Client: My target is the UPF0102 protein B7Z04_06480 from Rhodobacterales. Where does my 66-residue minibinder sit on it?

Target: MPFDFVSTPVQRSRSARGRRNHHSGHAAEGSVARHYESRGIAICARNWRGATGEIDLIGRDGDVVVFVEVKQSRTHDLAASHLSRAQVGRIFATVDEFLAGEPEGLLTDVRIDLALVDGQGRIDVVENAFAG

Starting binder: STEEQMLAFVETKLARRPELSPEEFQRKLEKKAAIYAQALVLTGEAKGNPTADDVLAWLSREVAAQ

This is the structural model for those sequences.
């Protein structure tokens, strides 16, 4: 085998139960949506909810579905530091939930970006932040 | 889990295969391998830090097993 999986950890999905207190805010997500649209990527969904989590923005660039996680903090570095292992796992699972409704299903080409918004509203996009 | 998602992808490829050229199939497989490699590293679900090539080899073996 080219690698081994870690022995199955017990999944305790309690962290998403009470609240999804990501402070991306409507203003920050709106600014990020306009940022993508100005570059020819139409935003087709906001705050899309699956069974396991949410995706802040979903856009389309031709046949590629672009998933965007929006993080806001005083600086771009602080915004990036807010991403936990559990949150990453939920993002990947939620992406696959969305893809199940696409014509090509899980074969659909995807891009997963991280949009960082600082305290002055400046946007820095890390394209393919979770894979290329 | 990422392993479950990788297995679901393999099943989808085999069950819902449109007439993809071998080149398109390989490109989609390579693209997914890069995504899953990053997922495995970021979630800690794999021993070590599998590369995109490691995951590609894994997916290729699973596809070939059927």
């Amino acid at each position: 085998m080219p690698f081994d999986f870690v022995s199955t950890p017990v999944q305790r999905s309690r962290s998403a139960r009470g609240r999804r207190n990501h402070h991306s805010g409507h203003a920050a997500e709106g600014s990020v949506a306009r940022h993508y649209e100005s570059r020819g990527i139409a935003i087709c969904a906001r705050n899309w909810r699956g069974a396991t989590g949410e995706i802040d923005l979903i856009g389309r660039d031709g046949d590629v579905v672009v998933f965007v996680e929006v993080k806001q903090s005083r600086t771009h570095d602080l915004a990036a530091s807010h991403l936990s292992r559990a949150q990453v796992g939920r993002i990947f699972a939620t992406v696959d939930e969305f893809l199940a409704g696409e014509p090509e299903g899980l074969l659909t080409d995807v891009r997963i970006d991280l949009a960082l918004v600082d305290g002055q509203g400046r946007i820095d996009v890390v394209e393919n932040a979770f894979a290329g | 889990s990422t392993e479950e998602q990788m297995l679901a992808f393999v099943e989808t490829k085999l069950a819902r295969r449109p007439e993809l050229s071998p080149e398109e199939f390989q490109r989609k497989l390579e693209k997914k391998a890069a995504i899953y490699a990053q997922a495995l590293v970021l979630t800690g679900e794999a021993k070590g830090n599998p590369t995109a090539d490691d995951v590609l080899a894994w997916l290729s073996r699973e596809v070939a097993a059927q």

Consultant: The site spans the target's N-terminal tail, M1 to V6, a helix bearing V88, F92 and D96, a loop from E104 to D109, and F130 and A131 near the C-terminus. The binder has three helices, with helix 2 central to the interface. All structures and outcomes here are computed predictions, with nothing measured in a lab. Each candidate is compared with the incumbent, the best design so far.

Client: What does Q5→Y do in the binder's helix 1?

Consultant: It is predicted to be strongly deleterious. Q5 only grazes the target's F92, A93 and D96, and the tyrosine candidate cannot be placed reliably. A bulky ring may not fit beside that target helix.

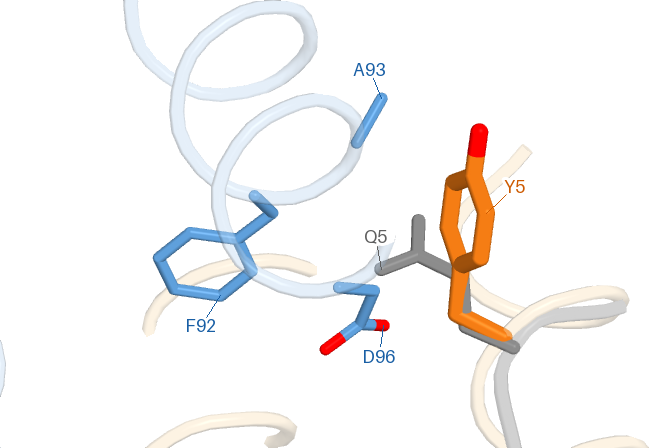
Q5→Y beside target F92, A93 and D96, with the old side chain gray, the new one orange and target residues blue. These views use one predicted model apiece and draw its polar contacts as dashes; the description keeps to bonds found in a majority of the models.

Client: And G44→Q, in the loop after helix 2?

Consultant: The modelled interface deteriorates sharply. G44 lies at the fringe of target V6 and R85, and glutamine leaves the binding mode uncertain. The turn may depend on glycine's small size or backbone freedom.

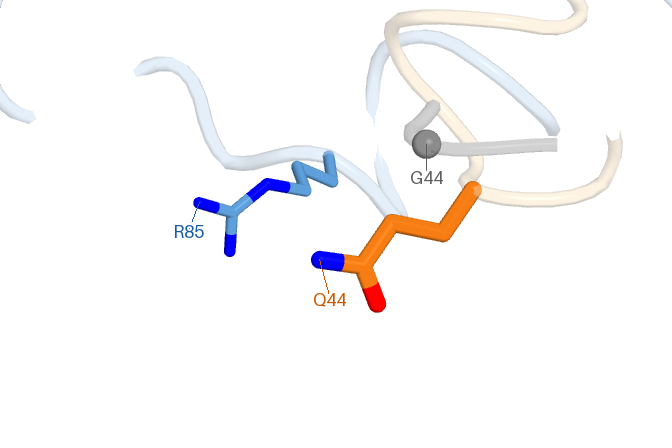
G44→Q near target R85.

Client: What about K28→W and A39→V in helix 2, with A57→R in helix 3?

Consultant: That candidate is predicted to bind much more weakly. K28 forms salt bridges with target E104 and D109, lies against L107 and hydrogen-bonds to its backbone. A39 meets target F92, and A57 target P2. Tryptophan cannot form those salt bridges, but with three substitutions and no dependable structure, the blame cannot be assigned.

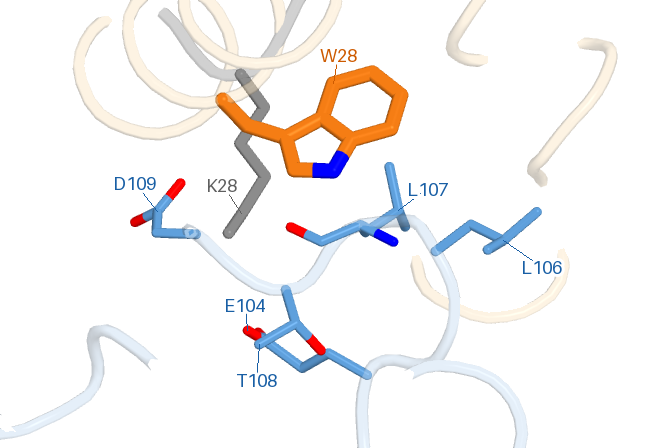
K28→W overlaid on the earlier pose, near target E104, L107 and D109.

Client: How does K28→E fare alone?

Consultant: The predicted effect is strongly negative, with no convincing complex. An acid replaces the lysine bridging target E104 and D109, so attraction probably becomes repulsion.

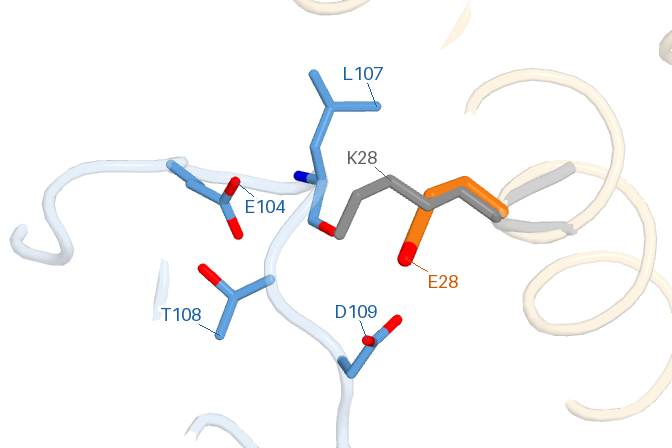
K28→E overlaid on the earlier pose, beside target E104, L107 and D109.

Client: Suppose F9→M in helix 1 accompanies L40→D in helix 2?

Consultant: The modelled interaction gets far weaker, and its geometry is unresolved. F9 rests on target L106 and L107, and L40 on target F3 and F5. Burying a charge against phenylalanines is plausibly costly, though losing the F9 ring may also matter.

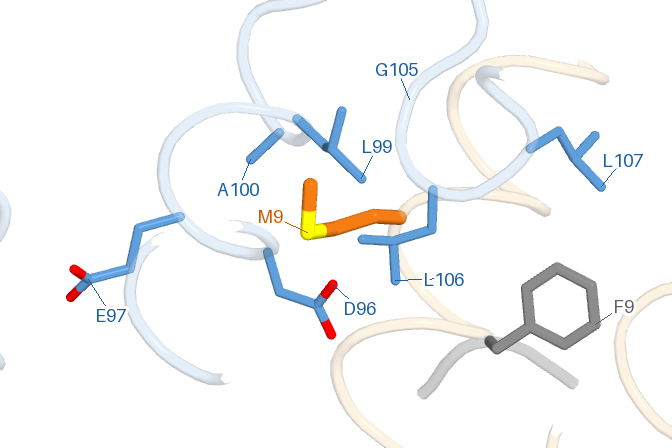
F9→M superimposed on the earlier pose, with target residues including D96, L106 and L107.

Client: What happens with A46→D, in the loop before helix 3?

Consultant: It is predicted to be highly deleterious. A46 nestles against target F3, whereas the aspartate candidate finds no trustworthy position. A carboxylate seems a poor partner for that ring.

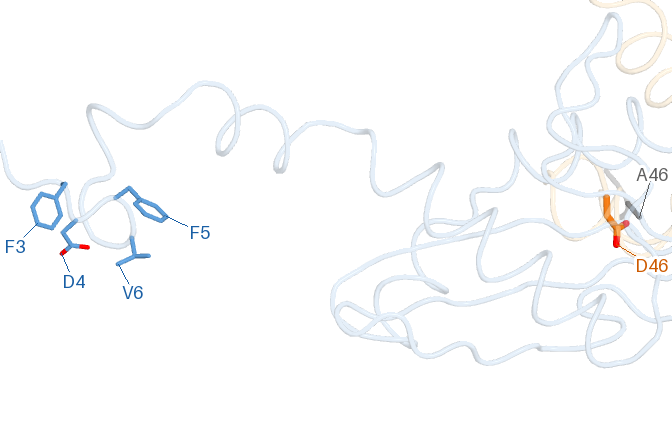
A46→D beside target F3, D4, F5 and V6.

Client: And L40→R with D54→M in helix 3?

Consultant: Much weaker binding is predicted, without a reliable arrangement. L40 lies against target F3 and F5, while D54 merely brushes target P2 and F3. Position 40 may dislike either charge, although neither appears in isolation.

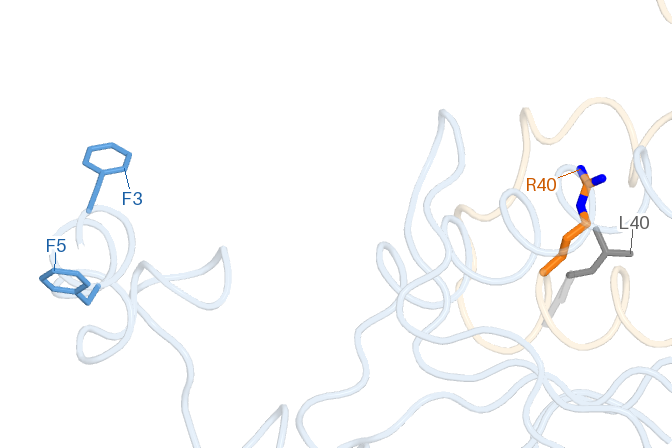
L40→R next to target F3 and F5.

Client: What of E45→D in the loop, plus R61→E in helix 3?

Consultant: The modelled interface deteriorates badly. E45 shares a backbone hydrogen bond with target V6, and R61 touches target M1. Aspartate could alter the loop's shape, but the new contacts are uncertain and the two effects cannot be separated here.

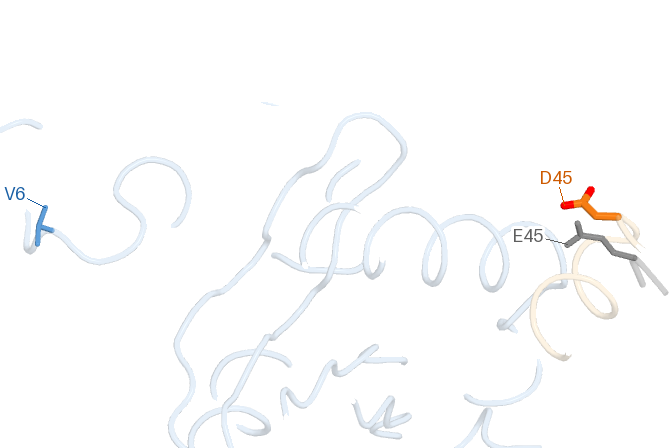
E45→D beside target V6.

Client: How about A34→L in helix 2 with K47→E in the loop?

Consultant: The predicted effect is very negative, leaving no credible placement. A34 hardly reaches target A131. K47 pairs backbones with target D4 and lies against D4 and V6, so glutamate might be repelled by that aspartate. The larger leucine could also contribute.

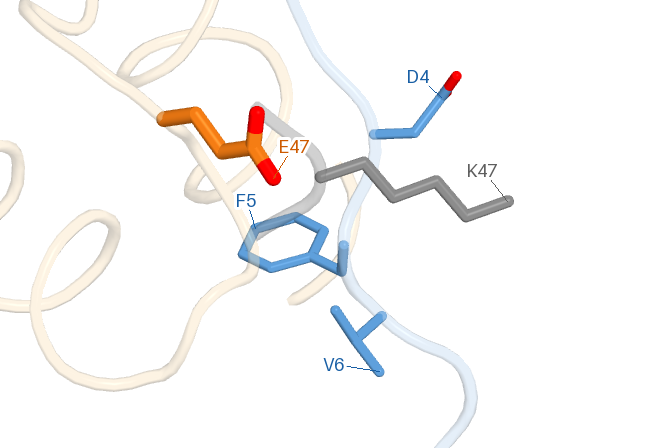
K47→E laid onto the earlier pose, near target D4, F5 and V6.

Client: And A46→G together with A57→G?

Consultant: This pair is predicted to bind far more weakly, with no settled orientation. The alanines contact target F3 and P2, respectively. Glycine removes their methyl groups and loosens the backbone, either of which could hurt.

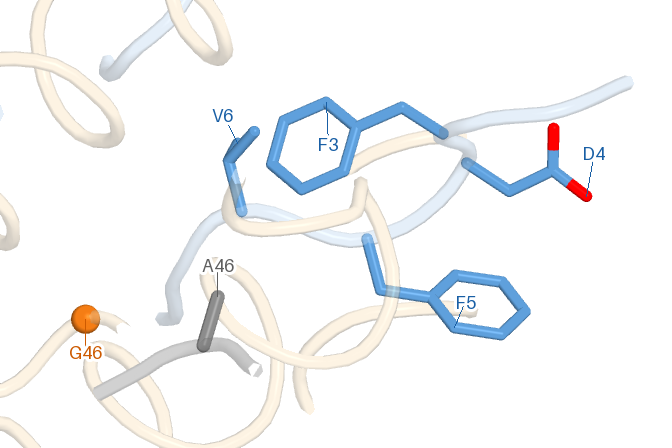
A46→G alongside target F3, D4, F5 and V6.

Client: What does A65→R do, near the end of helix 3?

Consultant: It is predicted to be beneficial, and this candidate replaces the starting design as incumbent. Neither residue contacts the target consistently, and binder K47 stops touching target V6. The contacts do not explain the gain.

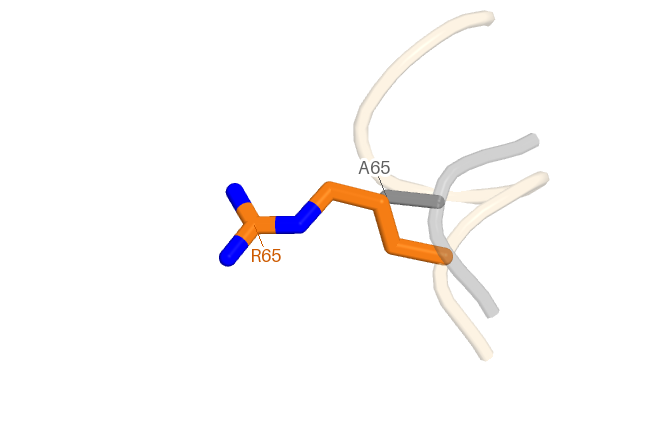
A65→R, with no target residue close enough to draw.

Client: What about L14→V and L20→Y in the first loop, with Y36→F in helix 2?

Consultant: The modelled interaction gets much weaker, and the complex is poorly defined. L14 has no stable target contact, L20 skims target E104 and L107, and Y36 hydrogen-bonds to target D96. Phenylalanine lacks the hydroxyl for that bond, one possible cause among three substitutions.

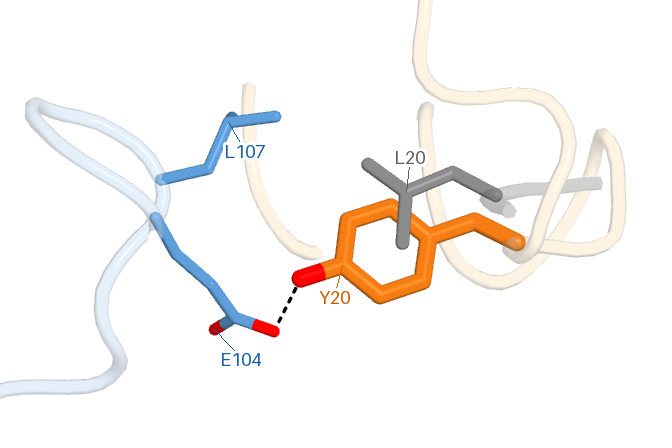
L20→Y near target E104 and L107.

Client: And R61→E by itself?

Consultant: On this incumbent, it is predicted to be strongly deleterious. Arginine leans on target M1, and the glutamate candidate cannot be positioned with confidence. That contact alone does not explain so large an effect.

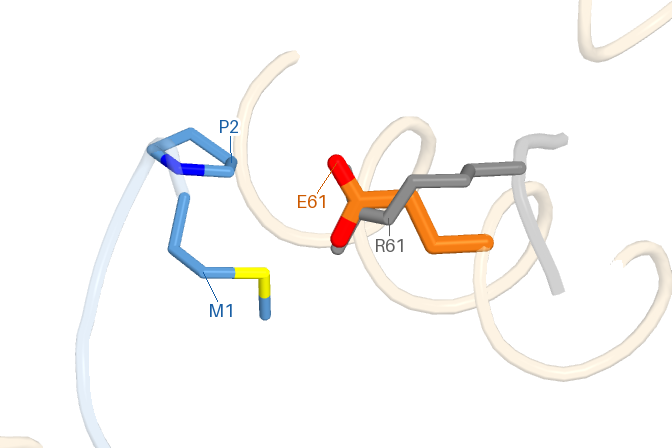
R61→E overlaid on the earlier pose, beside target M1 and P2.

Client: How does K31→A in helix 2 fare?

Consultant: The modelled interface improves, so it joins A65→R in the incumbent. K31 only grazes target D109, and alanine makes no lasting contact. The binder shifts: its F9 trades target L107 for D96 and E97, its K13 reaches target L106, and its E3 and M6 leave target F5. The benefit may come from this repositioning.

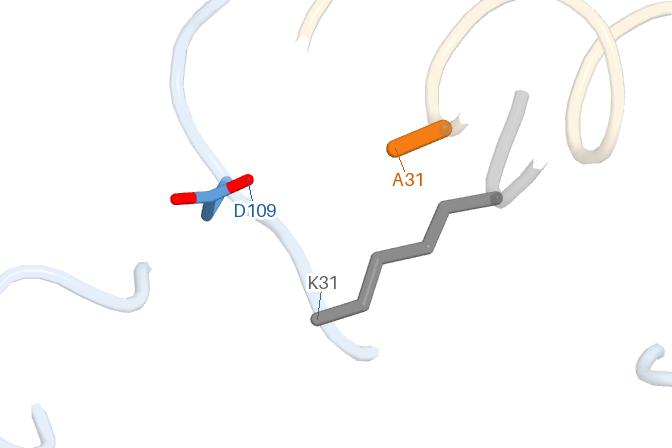
K31→A near target D109.

Client: What about E3→R in helix 1, with L59→F and R61→E in helix 3?

Consultant: The predicted effect is positive, and all three carry forward. None of the old residues holds a steady target contact at this stage. Now R3 meets target F5 and E61 meets target M1, while F59 stays out of the interface. The pose moves again: binder Q5 hydrogen-bonds to target D96 and the F92 backbone, and binder M6 regains target F5. Binder F9 leaves target D96 and E97, and binder L14 leaves target L107. No single substitution earns the credit, and the effect of R61→E apparently depends on its surroundings.

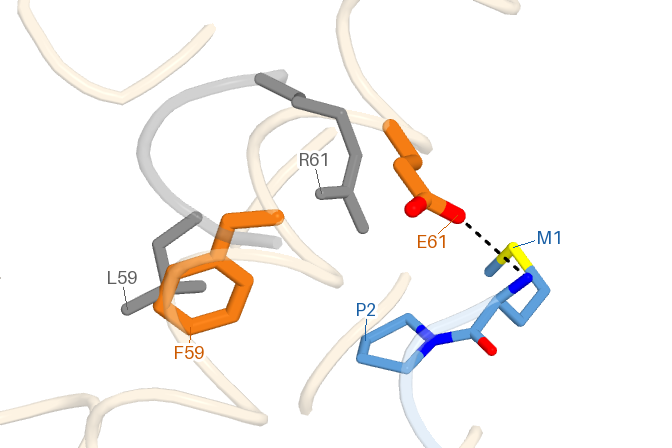
R61→E and L59→F with target M1 and P2, the old binder laid onto the new pose.

Client: And R27→V with L42→F, both in helix 2?

Consultant: This candidate is predicted to bind more tightly and becomes the incumbent. Valine gives up R27's salt bridge to target D109. L42 touches target V88, F92 and F130, whereas F42 keeps only F130. Binder A15 and K32 gain contact with target L107, and binder Q38 reaches target F92 while losing its hydrogen bond to the F130 backbone. Aromatic pairing may help, but neither substitution is isolated.

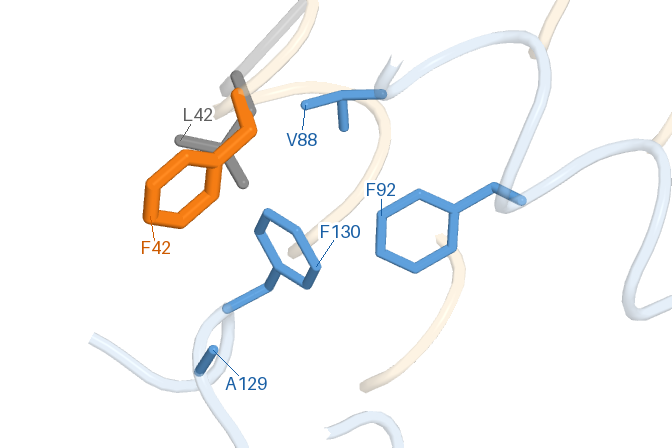
L42→F among target V88, F92, A129 and F130.

Client: What does R17→T do in the first loop?

Consultant: The modelled interaction gets far weaker. R17 lies against target E104, while threonine has no steady target contact, and binder A15 and K32 both lose target L107. A long, positive side chain probably helps anchor this loop beside the acid.

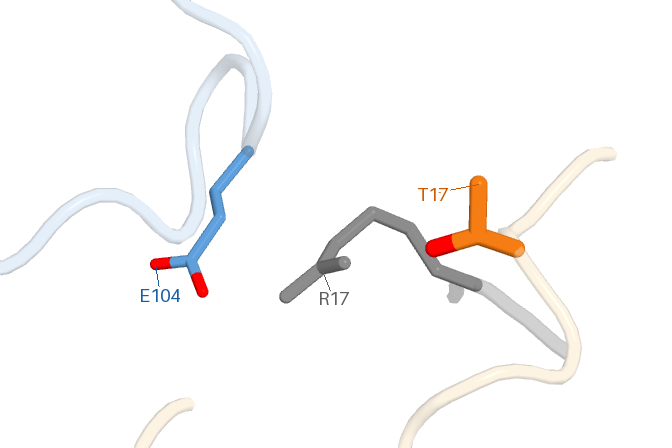
R17→T near target E104.

Client: And Q38→F in helix 2?

Consultant: It is predicted to be severely deleterious, with no dependable binding mode. Q38 fits among target F92, F130 and A131. Despite those aromatic neighbours, a rigid ring may be too bulky there.

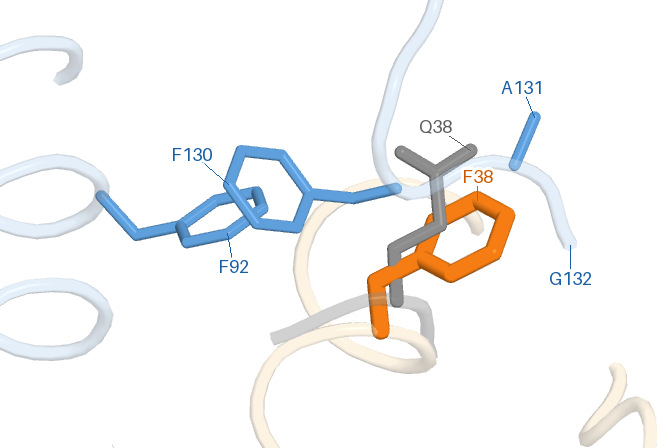
Q38→F superimposed on the earlier pose, near target F92, F130 and A131.

Client: What about combining R3→I, L20→F and Y36→Q?

Consultant: The modelled interface deteriorates greatly, and the incumbent stays. R3 rests on target F5, L20 just brushes target L107, and Y36 both touches and hydrogen-bonds to target D96. The new contacts are unclear. Both candidates that replace Y36 suffer, but both also change L20, so the cause remains open.

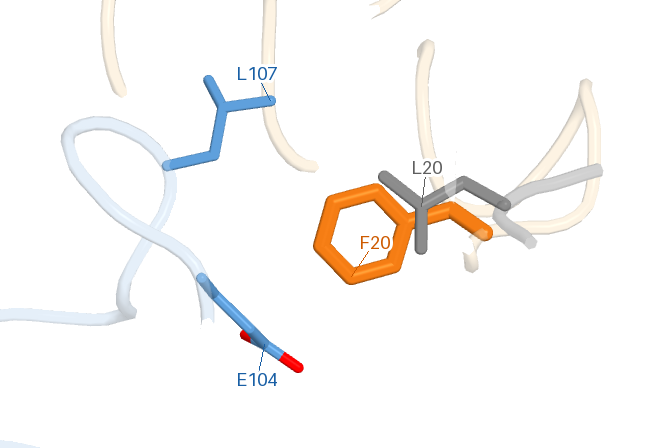
L20→F beside target E104 and L107.

Client: Which design comes out best overall?

Consultant: The one carrying E3→R, R27→V, K31→A, L42→F, L59→F, R61→E and A65→R. Its modelled interface is confident and improves greatly on the start.

Final binder: STREQMLAFVETKLARRPELSPEEFQVKLEAKAAIYAQALVFTGEAKGNPTADDVLAWFSEEVARQ

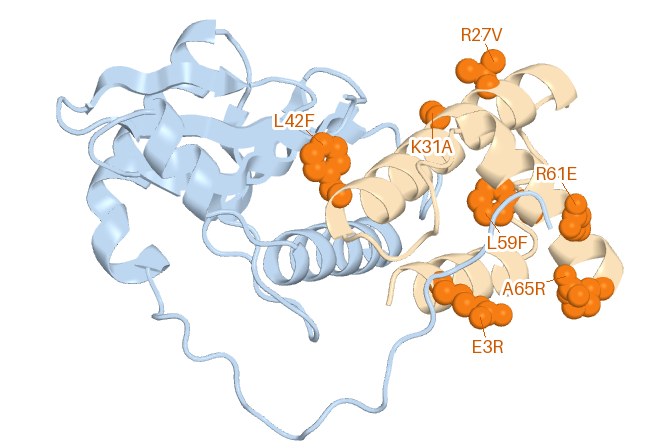
The whole final complex, with the target pale blue, the binder pale orange and side chains that differ from the start as orange spheres.

Client: So what does this target want from a binder?

Consultant: The predictions favor a nonpolar cradle for the target's tail. Binder M6, L40, A46, P50, A57 and W58 surround target P2, F3 and F5, while binder E45 and K47 pair with the tail's backbone. Glycine suits position 44, and alanine position 46.

Along helix 2, they favor binder I35, Q38, A39, F42 and T43 against the patch formed by target V88, F92 and F130, with binder Y36 offering a hydrogen bond to target D96. The target's loop suits both positive and nonpolar partners: binder K28 bridges target E104 and D109, binder R17 meets E104, and binder F9 and K32 cover target L106 and L107.

The clearest things to avoid are an acid at binder position 28 or 46, an aromatic ring at 5 or 38, glutamine at 44 and threonine at 17. Charge at 40 and removal of Y36 look unfavorable too, though only from combined substitutions, and glutamate at 61 depends on context. Not every positive charge near the acidic loop appears necessary: the predictions favor keeping R17 and K28, while R27 and K31 can give way to small nonpolar residues.